Scientist: The target is a PqqD family protein from Acidobacteriota: MRENQIAPETMICRSEALLFNNLGNDIVMMDIEQGSYYGLEGTAARIWEFTEAPVTVGSLCDRLMSEYEVSPEQCRQEVAVFLDDLLSRKIVQIVDQTKS

The starting antibody Fv, numbered sequentially along each chain, is: VH: QVQLVQSGAEVKKPGSSVKVSCKASGGTSSNRNVSWVRQAPGQGLEWMGGINANFGTINYAQKFQGRVTITADESTSTAYMELSSLRSEDTAVYYCARPLFLGSPAKFWGQGTLVTVSS VL: DIVMTQSPDSLAVSLGERATINCKSSQSFEEFEELFKRLAWYQQKPGQPPKLLIYWDYYRASGVPDRFSGSGSGTDFTLTISSLQAEDVAVYYCQQSSLGLSTFGQGTKVEIK

Folding the sequences together gives this model.
């Protein structure tokens, strides 16, 4: 189990290197540099929408809990795992909190 | 933790229908996502269908299209699976399961409901 | 629908040795990859519901020993038990979910040799 998951104060924002389009409640994305295609469904697509501007992981979870009935523990756990995957694919990036 | 409690075992005749219930309690019981999975004696797991309540969609495996109906009652945190036109091949343990918040892997499982179809 | 094919159907392994179970998807994801990789592995013992071991391809569920690991890419996925214990005797299933649909593999029975 990873113990050093993304902290709630970590600031996340979309990478600008992706093209995307909405298909209903889903998002289809293309990484121009790698020629890869990705899809996000459901709640994951909503997370993509919330990262359009810089947002802390804690604020992201708060917004998700206001829209979905999920416990704080479950939300934080699953969002951290999901964001770790997005970071590894360079779909989102960690940004410096001193930049506004 | 979330607990899923299913209705009791049933014995049915060929051609009839069965409706199995699955009540969620504890934890985040308001998450209405559900999957239904069956397992015939000595056989593997077979996904039947599920509800994605976030989008109000219901999907069924091709094999069960036309015979299965999955519903949920939000006020009681109870999901239902009804299988019609029963045959002896439908004898199985039927499970309900709940997925993770951001995905479809089933984390929480009911205890199973044995449905026996015999003449 | 997706067809998931596991290999082998059964496997006998000596205590402390490595067990490897493969799972192959019939659906091609080479041109389109879901960010939420939806491959999961379950353990099932007789008379019990399945227990989630691995989700999103390689994340271990809470309480699952680190001897269990998942890996894979494209259509080929693997569950590895690095050092088989007596309590690991069970049937193992892969499951893939995509676009609101889901399919289990046929299962792999693991026994002690």
């Amino acid at each position: 189990m990873r113990e050093n998951q993304i902290a709630p104060e970590t600031m996340i924002c979309r990478s600008e290197a992706l093209l995307f389009n909405n298909l209903g409640n889903d998002i289809v994305m293309m990484d121009i540099e790698q020629g890869s295609y990705y899809g996000l469904e459901g709640t994951a697509a909503r997370i993509w929408e919330f990262t359009e501007a810089p947002v802390t992981v804690g604020s992201l979870c708060d917004r998700l809990m206001s829209e979905y009935e999920v416990s704080p523990e479950q939300c934080r756990q699953e969002v951290a795992v999901f964001l770790d995957d997005l970071l590894s694919r360079k779909i989102v990036q960690i940004v410096d909190q001193t930049k506004s | 933790q979330v607990q899923l409690v299913q209705s009791g075992a049933e014995v049915k005749k060929p051609g009839s229908s069965v409706k199995v219930s699955c009540k969620a309690s504890g934890g985040t019981s308001s998450n209405r996502n559900v999957s239904w999975v069956r397992q015939a004696p000595g056989q593997g797991l077979e996904w039947m269908g599920g509800i994605n309540a976030n989008f109000g969609t219901i999907n069924y495996a091709q094999k069960f299209q036309g015979r299965v109906t999955i519903t949920a009652d939000e006020s009681t945190s109870t999901a239902y699976m009804e299988l019609s036109s029963l045959r002896s091949e439908d004898t199985a343990v039927y499970y309900c399961a709940r997925p993770l918040f951001l995905g479809s892997p089933a984390k929480f499982w009911g205890q199973g409901t044995l449905v026996t179809v015999s003449s | 629908d997706i067809v998931m094919t596991q290999s082998p159907d059964s496997l006998a392994v000596s205590l402390g040795e490595r067990a490897t179970i493969n799972c192959k998807s019939s659906q091609s994801f080479e041109e389109f990859e879901e960010l939420f990789k939806r491959l999961a592995w379950y353990q099932q013992k007789p008379g019990q519901p399945p227990k989630l071991l691995i989700y999103w391809d390689y994340y271990r569920a809470s309480g699952v020993p680190d001897r269990f690991s998942g890996s894979g890419s494209g259509t080929d996925f693997t569950l590895t038990i690095s050092s088989l214990q007596a309590e690991d005797v069970a049937v193992y299933y892969c499951q893939q979910s995509s676009l609101g649909l889901s399919t289990f593999g046929q299962g792999t029975k693991v026994e002690i040799k």

Structures and binding effects alike come from computed models of the complex, not from measurements.

The first mutant has light F32I and F36G. F32 rests against target V28, while F36 only grazes target G39. What happens?

Colleague: Predicted binding is essentially unchanged, so the starting design remains the running best. Light I32 meets target Y37 and Y38, and light K37 gains a salt bridge to target E41. Heavy N54 loses its hydrogen bond to target T43, so gains and losses may cancel.

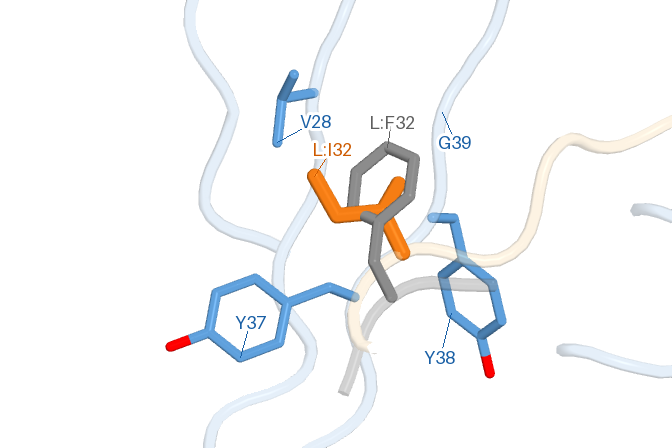
Light F32I near target V28, Y37 and Y38, with the old side chain gray, the new one orange and target residues blue. Dashes in these pictures mark polar contacts in a single prediction; a bond that most other predictions lack is treated as absent in the text.

Scientist: What about light S62E and G100V? S62 has no lasting contact, and G100 brushes target E41.

Colleague: The predicted effect is negative. No reliable binding geometry emerges, so contacts cannot tell us why.

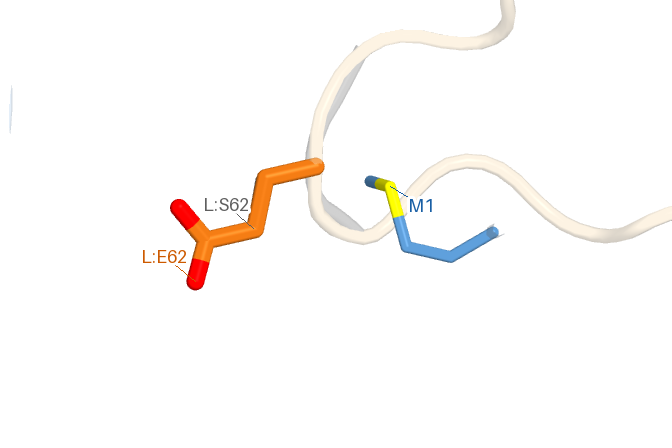
Light S62E, overlaid on the earlier pose, with target M1.

Scientist: Take heavy F55Y with light Y59R and S62R. F55 lies against target N25 and G42, Y59 against target V81, and S62 is free.

Colleague: That is expected to be a weaker binder, and its placement is uncertain. Arginine may cover the nonpolar target V81 less well than tyrosine does.

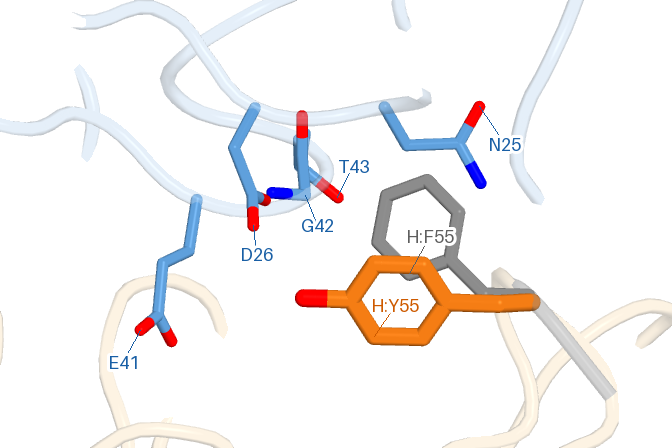
Heavy F55Y, overlaid on the earlier pose, near target N25 and G42.

Scientist: And heavy F101V with light K37R and S98T? F101 sits among target T43, L64, Y68, V70 and Q74, its backbone hydrogen-bonded to E78. K37 has no regular partner, and S98 skims target E41.

Colleague: These are expected to hurt badly, leaving no dependable pose. Valine is probably too small for phenylalanine's pocket, though the other mutations may contribute.

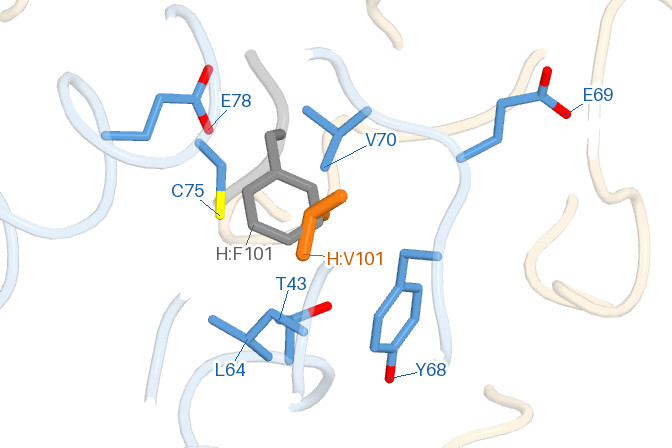
Heavy F101V among target T43, L64, Y68 and V70.

Scientist: Suppose that pocket gets heavy F101H, alongside heavy L100I, where leucine touches target E78?

Colleague: The predicted effect is strongly negative, again without a trustworthy pose. Histidine keeps a ring, but may be too polar for this largely hydrophobic pocket.

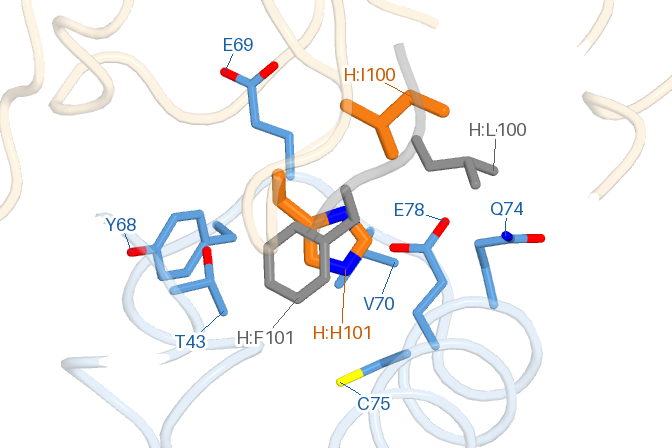
Heavy F101H and L100I near target Y68, V70 and E78.

Scientist: How about light F32V and W56H? The old rings contact target V28 and V81, respectively.

Colleague: The predicted effect is neutral. Light V32 makes only glancing contact, while light H56 hydrogen-bonds to target D85, perhaps making up for lost packing.

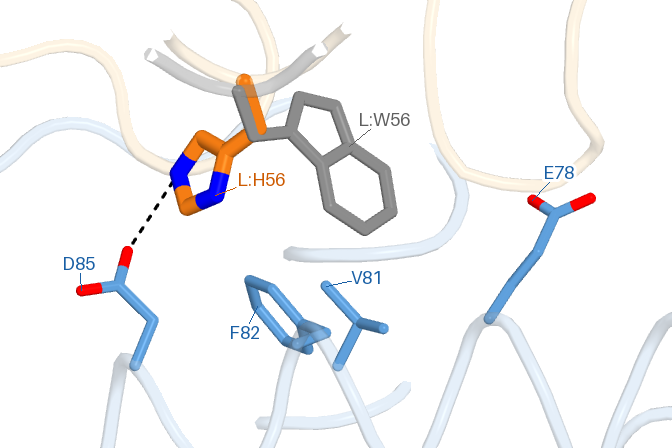
Light W56H near target V81, F82 and D85.

Scientist: What if heavy F55Y, beside target N25 and G42, comes with light R38K, where arginine has no stable contact?

Colleague: Expected binding stays about level. Heavy Y55 keeps the packing and hydrogen-bonds to both residues' backbones, while light K38 bonds to the backbone of target G39. These bonds may only repay the cost of displacing water.

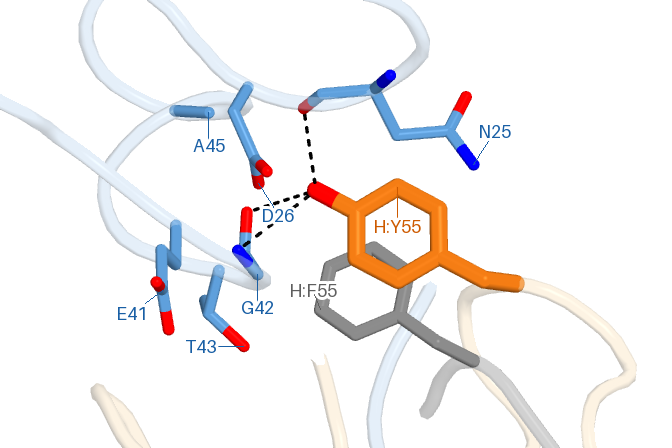
Heavy F55Y beside target N25, G42 and T43.

Scientist: Consider light E33V, L35F and Y59E. E33 is unengaged, L35 touches target Y38 and pairs backbones with G39, and Y59 covers target V81.

Colleague: This is expected to be a much weaker binder, with no clear docking position. Extra bulk at light 35 or a charge beside target V81 could be responsible.

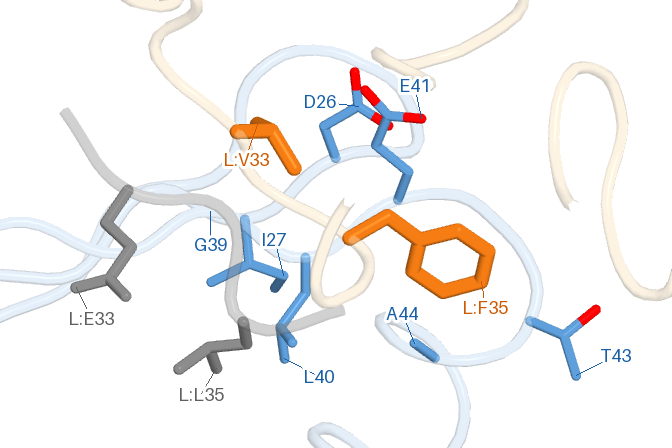
Light L35F and E33V, overlaid on the earlier pose, near target G39, L40 and E41.

Scientist: What about heavy N54Y with light L35I? N54 hydrogen-bonds to target T43 and touches Y68, while L35 has those contacts with target Y38 and G39.

Colleague: The pair is expected to help greatly, and this becomes the running best. Heavy Y54 lies against target T43 and Y68 and hydrogen-bonds to the E69 backbone. Light I35 contacts target Y37 and Y38 without the G39 bond, and heavy R32 gains a salt bridge to target E69. Tyrosine plausibly suits its site by offering both a broad ring and a hydroxyl, but neither mutation appears alone.

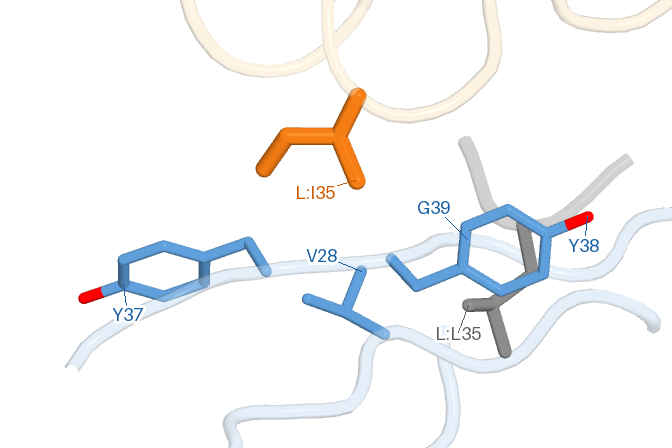
Light L35I near target Y37 and Y38, with the old binder overlaid on the new pose.

Scientist: Carrying both forward, what do heavy P99L and F101L do? P99 has no consistent contact. F101 now contacts target T43, L64, Y68 and V70, with backbone bonds to T43 and E78.

Colleague: Their predicted effect is sharply negative. Heavy L101 keeps the backbone bonds but trades target L64 for C75. The binder shifts and the heavy R32 salt bridge disappears, suggesting that pocket fit or proline's stiffness helps position the loop.

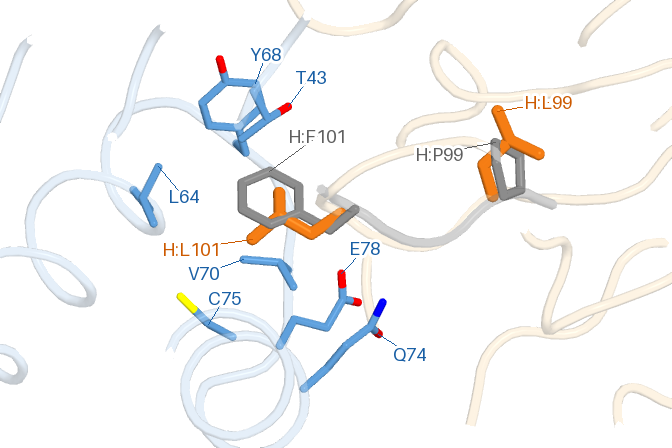
Heavy F101L and P99L with target T43, L64 and C75.

Scientist: And light F32I with F36I? In the running best, F32 has no firm contact, while F36 spreads across target D26, I27, V28, G39, L40 and E41.

Colleague: A far weaker binder is expected. Light I32 picks up target V28, Y37 and Y38, but light I36 leaves the ring's patch for target F82, and the heavy R32 salt bridge goes. Light F36 seems dispensable in the starting pose but valuable once it covers this surface.

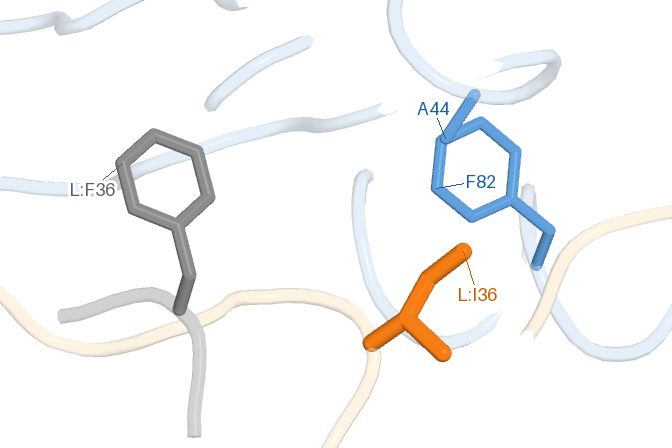
Light F36I near target A44 and F82, with the old binder overlaid on the new pose.

Scientist: Suppose light F36I, on that same patch, accompanies heavy T28V and light Y59N? T28 grazes target E69, V70 and S71. Y59 covers target V81 and D85 and hydrogen-bonds to D85.

Colleague: They are expected to hurt severely. The pose moves, light I36 again meets target F82, and light N59 scarcely reaches target V81. Losing two well-placed rings is the likely cost.

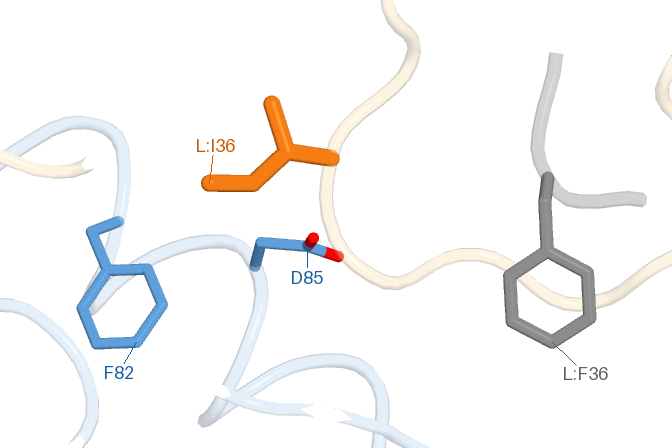
Light F36I near target F82 and D85, with the old binder overlaid on the new pose.

Scientist: How does heavy F101Y fare with light F36I? That changes the rings touching target L64 and V28, respectively.

Colleague: The predicted effect is very negative, and the pose is unresolved. The pocket may not accommodate a hydroxyl, but light F36I could explain the loss by itself.

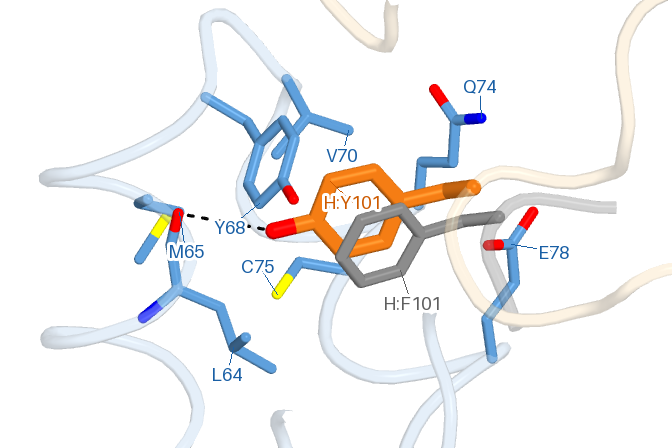
Heavy F101Y among target L64, M65, Y68 and V70.

Scientist: Then heavy N52D with F101L? N52 has no steady partner, and F101 fills its pocket.

Colleague: This mutant is expected to be a much weaker binder. Heavy D52 just brushes target G42, heavy L101 misses target L64, and the binder moves, losing the salt bridge to target E69. With heavy P99 intact here, suspicion falls more on leucine.

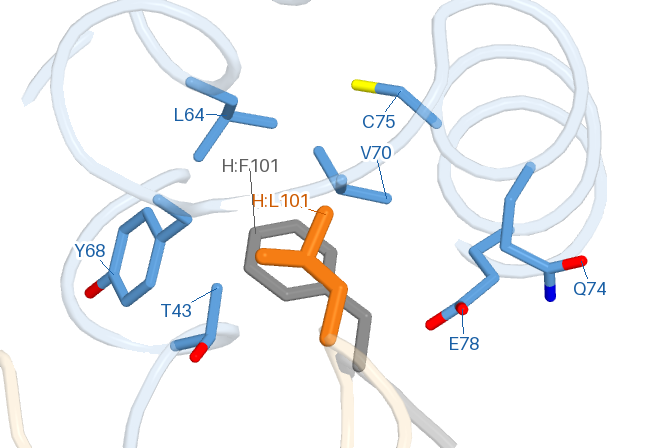
Heavy F101L among target L64, Y68 and C75.

Scientist: What of light F32I and E34M, where neither old residue holds a contact?

Colleague: They are expected to hurt a great deal. Light I32 reaches target Y37 and Y38, and light M34 reaches target G39 and E41. However, light I35 loses target Y37 and heavy Y54 loses its bond to target E69, so the new contacts may displace better ones.

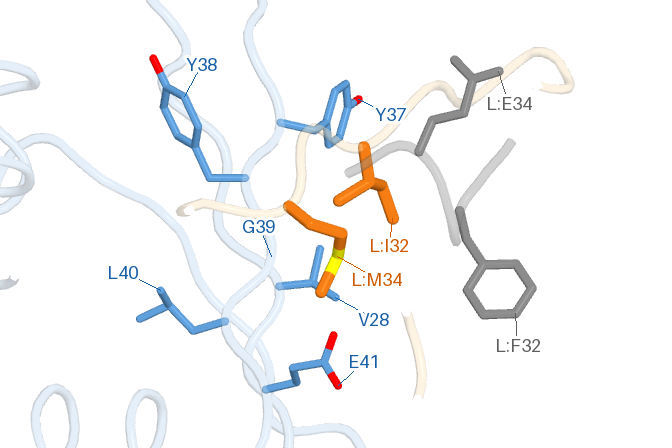
Light F32I and E34M near target Y37, Y38 and E41, with the old binder overlaid on the new pose.

Scientist: And light I35F with L99K? I35 touches target Y37 and Y38, and the L99 backbone bonds to target E41.

Colleague: The predicted effect is large and negative. Light K99 keeps that bond, but light F35 retains only target Y38, and heavy Y54 and F55 lose target T43. A ring at light 35 may be too bulky to let both chains settle.

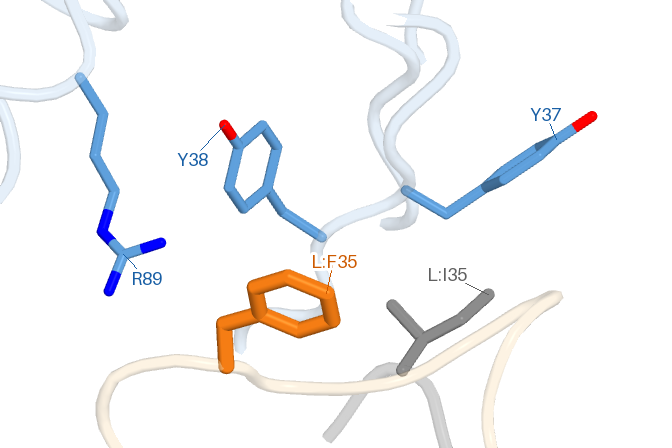
Light I35F near target Y37, Y38 and R89, with the old binder overlaid on the new pose.

Scientist: Consider heavy R32K and F101L with light L99G. R32 forms the salt bridge to target E69, F101 occupies the pocket, and L99 bonds to target E41.

Colleague: A weaker binder is expected. The pose changes, heavy K32 has no lasting contact, and light G99 hardly meets target E41. Heavy L101 again misses target L64, consistent with a poorer fit.

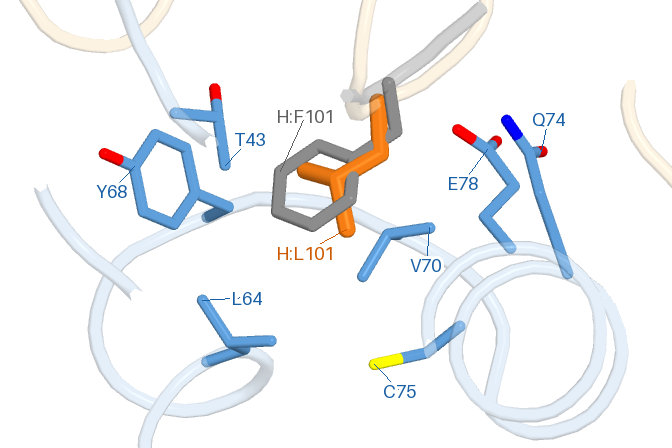
Heavy F101L with target T43, L64, Y68 and V70.

Scientist: What about heavy R32K and N33K with light R38E? R32 pairs with target E69, N33 has no stable contact, and R38 now hydrogen-bonds to the backbone of target G39.

Colleague: This is expected to be a much stronger binder and becomes the running best. Heavy K32 keeps the salt bridge, heavy K33 stays unengaged, and light E38 sits near the like-charged target E41, none of which explains the gain. The benefit may be indirect: heavy F55 adds target Y68, heavy F101 trades target L64 for Q74, and light I35 pairs backbones with target G39, although light Y59 loses one bond to target D85.

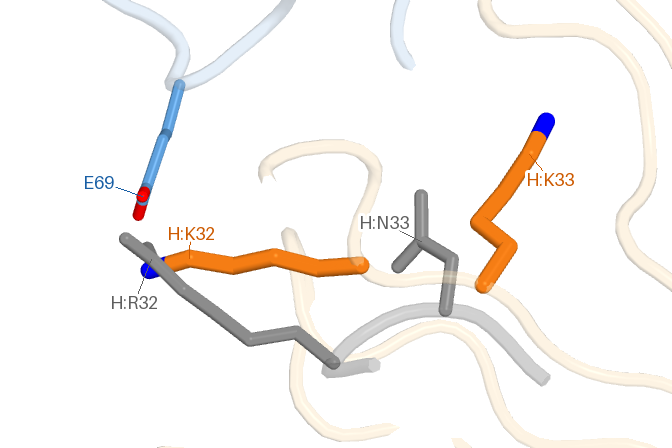
Heavy R32K and N33K with target E69.

Scientist: Which design is best overall?

Colleague: That one, which is expected to be a far stronger binder than the start and has a confidently predicted interface. It carries heavy R32K, N33K and N54Y with light L35I and R38E: VH: QVQLVQSGAEVKKPGSSVKVSCKASGGTSSNKKVSWVRQAPGQGLEWMGGINAYFGTINYAQKFQGRVTITADESTSTAYMELSSLRSEDTAVYYCARPLFLGSPAKFWGQGTLVTVSS VL: DIVMTQSPDSLAVSLGERATINCKSSQSFEEFEEIFKELAWYQQKPGQPPKLLIYWDYYRASGVPDRFSGSGSGTDFTLTISSLQAEDVAVYYCQQSSLGLSTFGQGTKVEIK

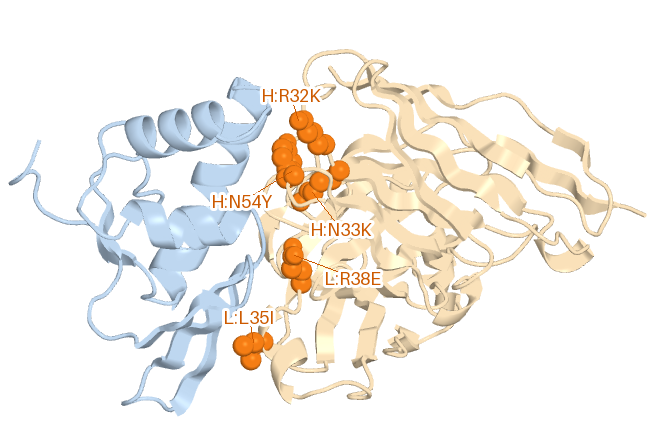
The final complex, with the target pale blue, the binder pale orange and the mutated side chains as orange spheres.

Scientist: So what does this target want from a binder?

Colleague: The predictions favor a hydrophobic center, with heavy F101 among target T43, Y68 and V70, heavy L102 against target I47, V79 and F82, and both backbones bonded to target E78. Beside it, they favor tyrosine at heavy 54 and an aromatic ring at heavy 55 over target T43 and Y68, plus a positive charge at heavy 32 for target E69.

On the light chain, they favor a branched aliphatic residue at 35 against target Y37 and Y38, phenylalanine at 36 across the patch around target V28 and G39, and rings at 56 and 59 near target V81 and D85.

They argue against replacing heavy F101, light Y59 or an engaged light F36, and against phenylalanine at light 35, though each warning rests on combined mutations. Extra contacts appear worthwhile only when both chains keep their hold on the target.